Fitting a minibinder to the FZ domain of human atrial natriuretic peptide-converting enzyme

We start from this 65-residue helical minibinder: MMKKILRALEGGSPEEYRIAKIFAPWLKRMMRNHPKAFVAFLKDDLGMSDDEVEETKEILDEFEQ

Its target is the enzyme's FZ domain: NNCSQCEPITLELCMNLPYNSTSYPNYFGHRTQKEASISWESSLFPALVQTNCYKYLMFFSCTILVPKCDVNTGEHIPPCRALCEHSKERCESVLGIVGLQWPEDTDCSQFPEENSDNQTCLMP

Backbone model:
Amino acid sequence: NNCSQCEPITLELCMNLPYNSTSYPNYFGHRTQKEASISWESSLFPALVQTNCYKYLMFFSCTILVPKCDVNTGEHIPPCRALCEHSKERCESVLGIVGLQWPEDTDCSQFPEENSDNQTCLMP
Amino acid sequence: MMKKILRALEGGSPEEYRIAKIFAPWLKRMMRNHPKAFVAFLKDDLGMSDDEVEETKEILDEFEQ
């Protein structure tokens, strides 16, 4: 059965989540937690988190890197669009100070809205 | 990007300096780990001259001190 491949979260950066299992590939196409960790460390996000622009930015990042795995369906439970939008709204001005833009790969429209009839999504 | 970071480090407001200080090590890691891509980005995407690229490297090297 290839649909249910949930595994425990082992990334130390993401150990304080309200869920403990994940599956791959993740939303960026990483195939393993190690690959996700390497990508994270080379991206702008560790620096952005250090700026404290948004309280839940690390939570949002972890929902991308180690997406929650529904043990019953084997599917990812995504972050809610609002979580992505809040992250972007609060952190865009900080990125502008250093001439960076919100990453195109992290377009918030790909995530469902909270209170959607057919979709469960994560909020902090 | 690089011009804003350099401006913030050399004469920006306290908040701009704080933010630039946080991002400078990330840029140093890109320079160290991917030097050809870093230089190409500075020259091709940002339009920097060879002198400006060398100045950028010097500023990044000094910042962690």
């Amino acid at each position: 059965n290839n649909c249910s491949q949930c595994e425990p979260i082992t990334l130390e950066l993401c150990m304080n989540l309200p869920y403990n299992s994940t599956s791959y590939p993740n939303y960026f196409g990483h195939r393993t937690q190690k690959e996700a960790s390497i990508s994270w460390e080379s991206s702008l996000f560790p620096a952005l988190v250090q700026t404290n622009c948004y309280k839940y930015l690390m939570f949002f990042s972890c929902t991308i890197l180690v997406p929650k795995c529904d043990v019953n369906t084997g599917e990812h439970i995504p972050p809610c669009r609002a979580l992505c939008e809040h992250s972007k709204e609060r952190c865009e001005s900080v990125l502008g100070i250093v001439g960076l833009q919100w990453p195109e790969d992290t377009d918030c429209s790909q995530f469902p809205e909270e209170n959607s009839d057919n979709q469960t999504c994560l909020m902090p | 990007m690089m011009k804003k970071i350099l401006r913030a480090l050399e004469g920006g407001s306290p908040e701009e300096y704080r933010i630039a200080k946080i991002f400078a090590p990330w840029l140093k890691r890109m320079m160290r780990n991917h030097p050809k891509a870093f230089v190409a980005f500075l020259k091709d995407d940002l339009g920097m001259s060879d002198d400006e690229v060398e100045e950028t490297k010097e500023i990044l090297d000094e910042f962690e001190q």

The binder's second helix lies against a largely helical patch, where its I19, I22, F23 and W26 cover target residues including L44, A47, L48, T51 and V94. The binder's M1, K4 and I5 meet the target's stretch from G96 to L100. All structures and outcomes here are computed predictions, not measurements. Each step mutates the best binder so far, called the parent.

Problem. In the binder's first helix, K4 hydrogen-bonds to the backbone of target G96 and touches I97 and V98. In its second, W26 bonds to the backbone of target S42 and S43 and rests against S43, L44 and L100. Should the pair K4I and W26E be avoided?

Solution. No, it boosts predicted binding, and this variant becomes the parent. I4 keeps only target V98, while E26 touches target A47 and hydrogen-bonds to Q50. Binder F23 and L27 now reach target L44, so removing the bulky tryptophan may let the helix settle, though neither mutation is tested alone.

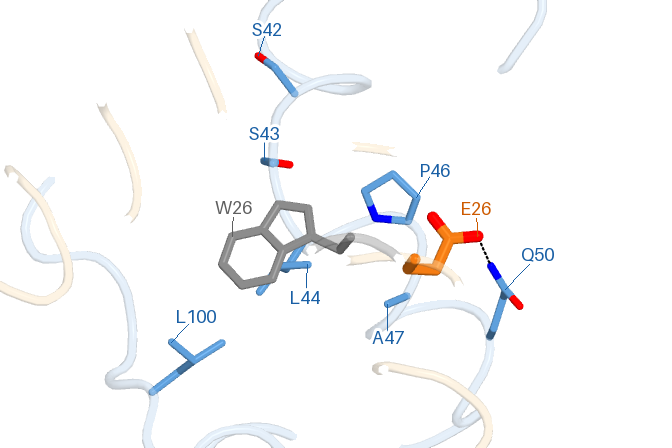
W26E, with the old side chain in gray, the new in orange, and target residues including L44, A47 and Q50 in blue. These views use one predicted model apiece and draw its polar contacts as dashes; the discussion ignores those that don't recur across predictions.

Problem. Binder F23 sits among target L44, A47, L48, T51, L95 and V98. E16 touches target I97, and A37 grazes target S42. Does the binder bind better with E16F, F23L and A37Q?

Solution. No, it is predicted to bind far worse, and the parent stays. No reliable pose emerges, so we can only suspect that leucine underfills the ring's place.

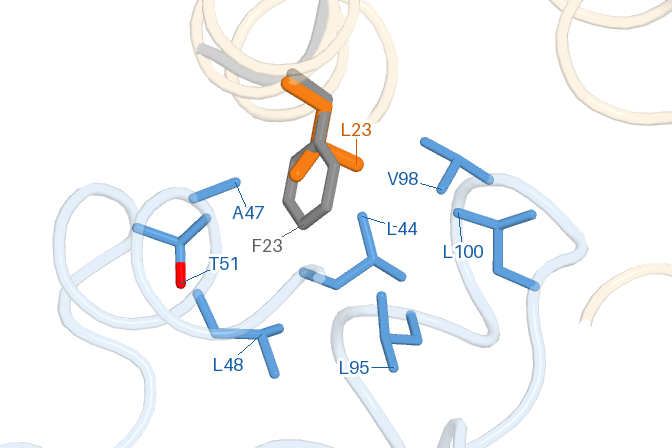
F23L, with target L44, L48, L95 and V98.

Problem. Now F23V changes that same ring, alongside M1I and H34Q in the binder's loops. M1 touches target L100, and H34 meets target E41 and S42. If built, would this variant beat the parent?

Solution. Probably not; it is expected to fall far short. V23 retains only target L44 and V98, I1 grazes target V98 and G99, and Q34 hydrogen-bonds to target S42. Valine is probably too small to span this hydrophobic patch.

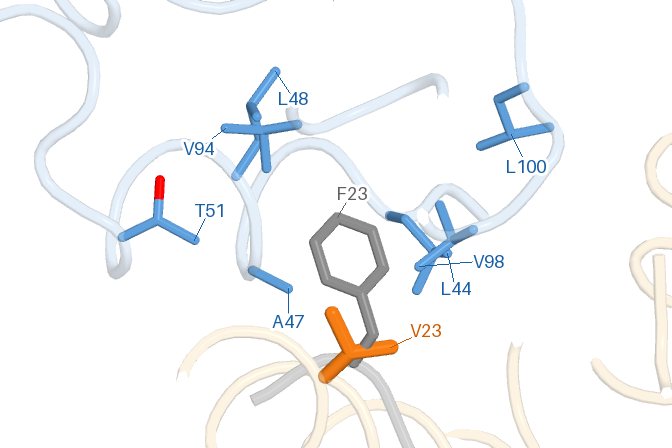
F23V, with target L44, A47, L48 and V98.

Problem. Binder I4 touches target V98, H34 lies against target E41 and S42, and E58, in the fourth helix, has no stable target contact. Do I4K, H34R and E58K reduce affinity?

Solution. No, predicted affinity seems to rise slightly, giving a new parent. K4 still touches target V98, and R34 brushes target I38 and S42. The contacts do not explain the gain.

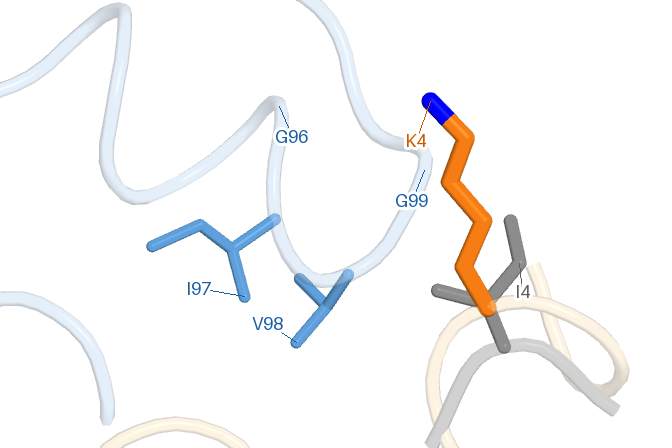
I4K, with target G96 through G99.

Problem. Binder D45, in the third helix, and E55 and K57, in the fourth, make no lasting contact with the target. Say whether D45V, E55K and K57I together hurt or help.

Solution. They hurt modelled binding and are dropped. V45 grazes target L100, while binder M1 loses that residue, K4 loses target V98, and R18 loses its hydrogen bond to the backbone of target T51. The harm may come indirectly, through a shifted pose.

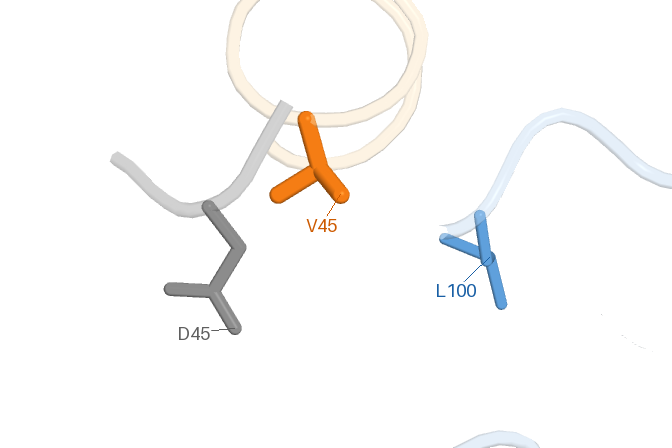
D45V, with target L100.

Problem. Binder M30, in the second helix, rests on target S43 and L44, and R34 brushes target I38 and S42. Is it true, as my colleague thinks, that the M30Y and R34Q variant binds more poorly than the parent?

Solution. Yes, the prediction sides with your colleague, by a wide margin. Y30 has no stable target contact, and Q34 only grazes target S42. A rigid ring may not fit where flexible methionine does.

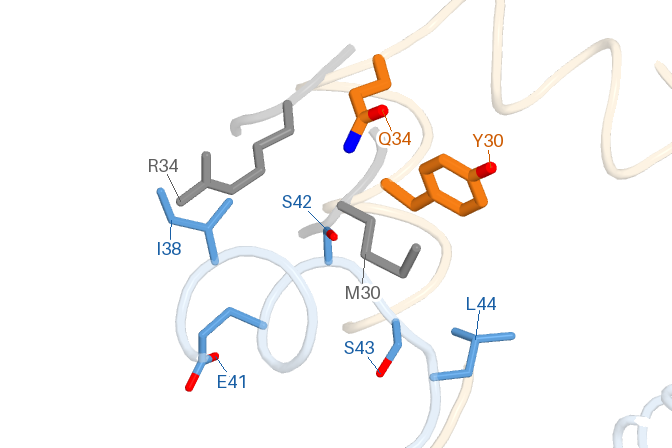
M30Y and R34Q, with target I38, S42, S43 and L44.

Problem. The parent still has M30 on target S43 and L44, and its third helix places L46 on target L100. Should M30L with L46A be avoided?

Solution. Yes, computed binding drops. L30 touches target S42 and L44, but A46 scarcely reaches target L100, and binder F23 loses target L95. Reduced hydrophobic cover is a plausible cause.

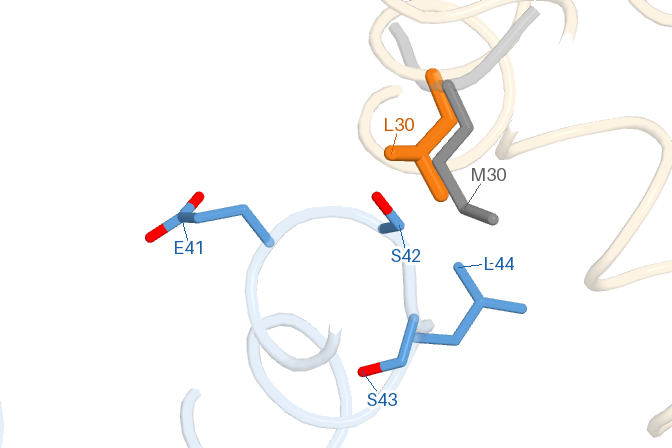
M30L, with target E41 through L44.

Problem. Binder D45, D50 and K57 have no regular partner on the target. Does the binder bind better with D45V, D50P and K57I?

Solution. Yes, slightly better in the prediction, and we carry all three forward. None makes a steady contact, though binder M30 regains target S42. D45V and K57I fared worse with E55K on the same parent, suggesting that E55K hurts, D50P helps, or both. Proline may steady the start of the fourth helix.

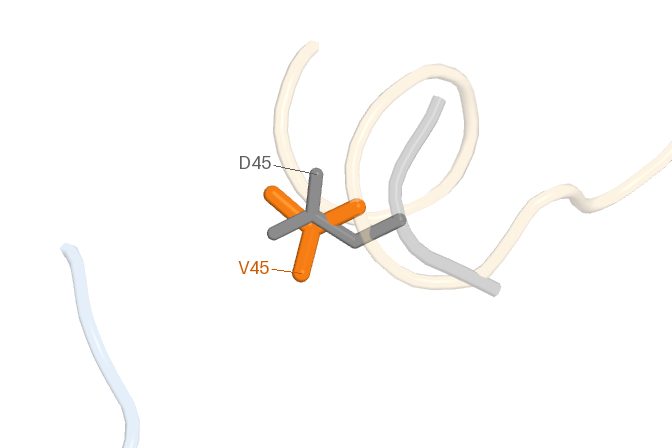
D45V, with no target residue near enough to draw.

Problem. Binder E26 touches target A47, while E15 and K36 lack stable target contacts. If built, would a variant with E15N, E26F and K36E beat the parent?

Solution. Probably not; its predicted binding falls far short. F26 touches target P46, A47 and Q50, and N15 grazes target I97. However, binder F23 loses target L44, and K4 loses target G96 and V98. The new ring may gain contacts at the expense of the overall fit.

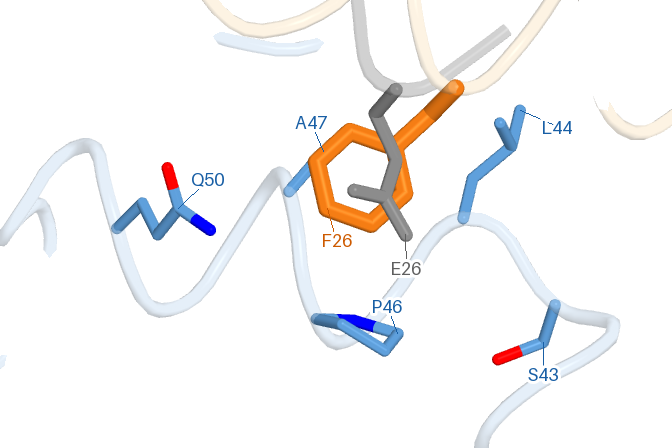
E26F, with target P46, A47 and Q50.

Problem. Again binder E26 rests on target A47, while R34 touches target I38 and R7 has no steady partner. Do R7D, E26W and R34H reduce affinity?

Solution. Yes, computed affinity seems to fall sharply. W26 recovers its original contacts, and neither D7 nor H34 holds the target. Binder F23 and L27 lose target L44, supporting the idea that tryptophan competes with them for it.

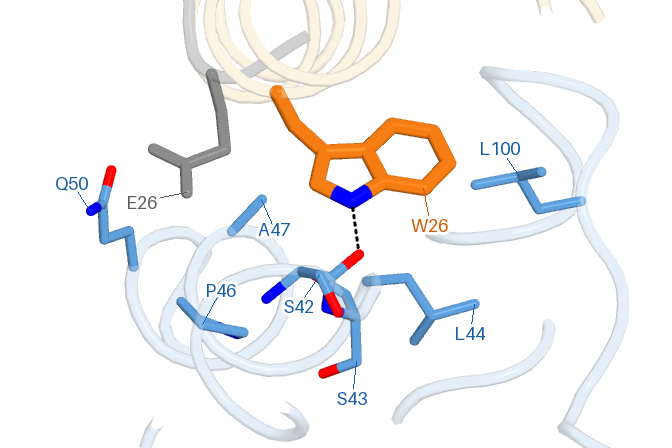
E26W, with target S42, S43, L44 and L100.

Problem. Binder K4 bonds to the backbone of target G96 and touches V98. E16 meets target I97, and E26 meets target A47. Say whether K4V, E16W and E26M together hurt or help.

Solution. They hurt predicted binding greatly. All three trade charged side chains for hydrophobic ones, but without a trustworthy pose we cannot locate the damage.

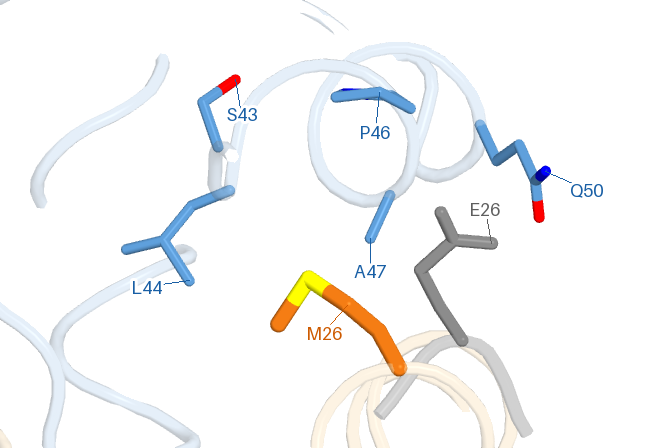
E26M, with target L44, A47 and Q50.

Problem. Binder K4 still holds target G96 and V98, and A20, in the second helix, just reaches target V98. My colleague thinks K4I with A20Y would bind more poorly than the parent. Do you agree?

Solution. Yes, it is predicted to bind far more poorly. I4 touches target I97, Y20 finds no stable contact, and binder I5 and F23 lose target V98 and L95, respectively. Since K4I appeared in an earlier improvement, the bulky tyrosine is the likelier culprit.

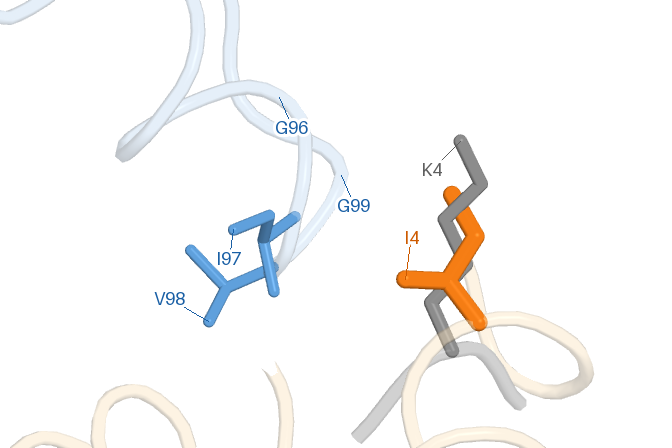
K4I, with target G96, I97 and V98.

Problem. Binder R18 hydrogen-bonds to the backbone of target T51, I19 lies against target T51, V94 and I97, and F41 touches target L44. Should the combination R18T, I19T and F41H be avoided?

Solution. Yes, modelled binding drops steeply, leaving no dependable pose to inspect. Threonine may lack arginine's reach, and the other two mutations put polar groups against hydrophobic surface.

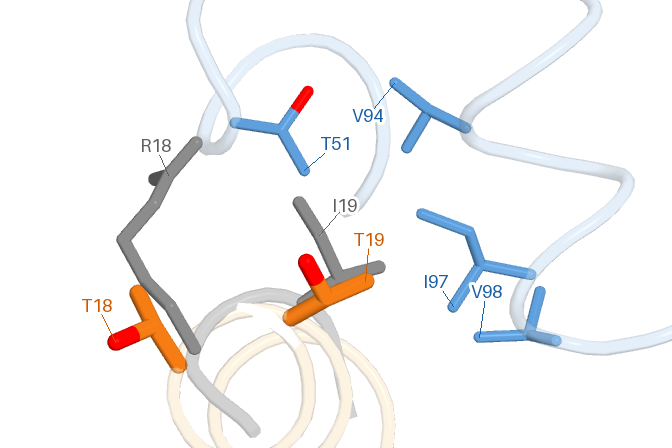
I19T and R18T, with target T51, V94 and I97.

Problem. Binder K4 bonds to target G96 and shares target V98 with binder I5, while L27 rests on target L44. Does the binder bind better with K4L, I5W and L27I?

Solution. No, predicted binding is far worse. I27 keeps target L44, and W5 keeps target V98 while forming a backbone-to-backbone hydrogen bond with I97. But L4 only grazes target I97, binder E16 loses it, and F23 loses target L95. Tryptophan may wedge this end out of place.

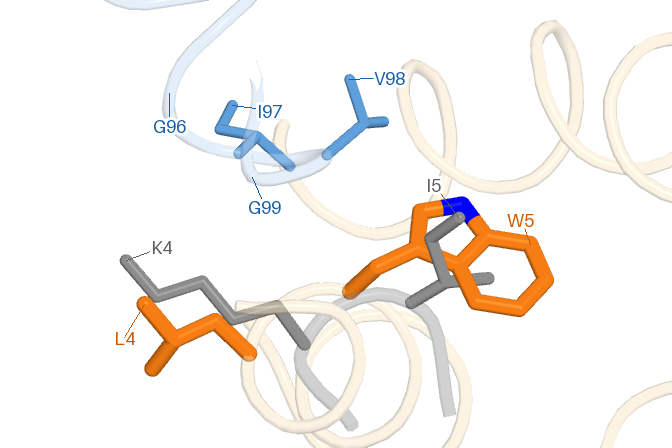
K4L and I5W, with target G96 through G99.

The best design overall comes from the eighth step: MMKKILRALEGGSPEEYRIAKIFAPELKRMMRNRPKAFVAFLKDVLGMSPDEVEETIKILDEFEQ

It carries W26E, H34R, D45V, D50P, K57I and E58K. It is predicted to bind far better than the start, with moderate confidence in the modelled interface.

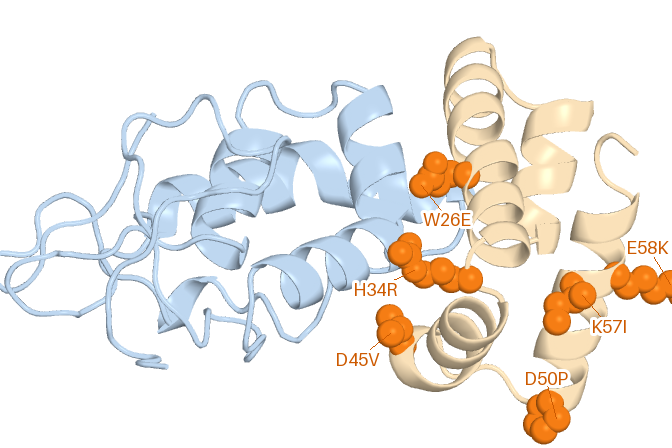
The final complex, with the target pale blue, the binder pale orange, and side chains that differ from the start as orange spheres.

What does this target want? The predictions favor a hydrophobic face on the binder's second helix, with phenylalanine at 23 spanning target L44, L48, L95 and V98, supported by aliphatic I19, I22 and L27 and flexible M30. Binder M1, I5, F41 and L46 extend the cover over target L44, V98 and L100. At the rim, the favored design uses long basic side chains: K4 and R18 bond to the backbone of target G96 and T51, and R29 forms a salt bridge with target E41.

The predictions also favor glutamate over large hydrophobic residues at binder position 26. They argue against shrinking binder F23 or L46, making I19 polar, or adding aromatic rings at 5, 16, 20 or 30, although each warning rests on mutations made in combination.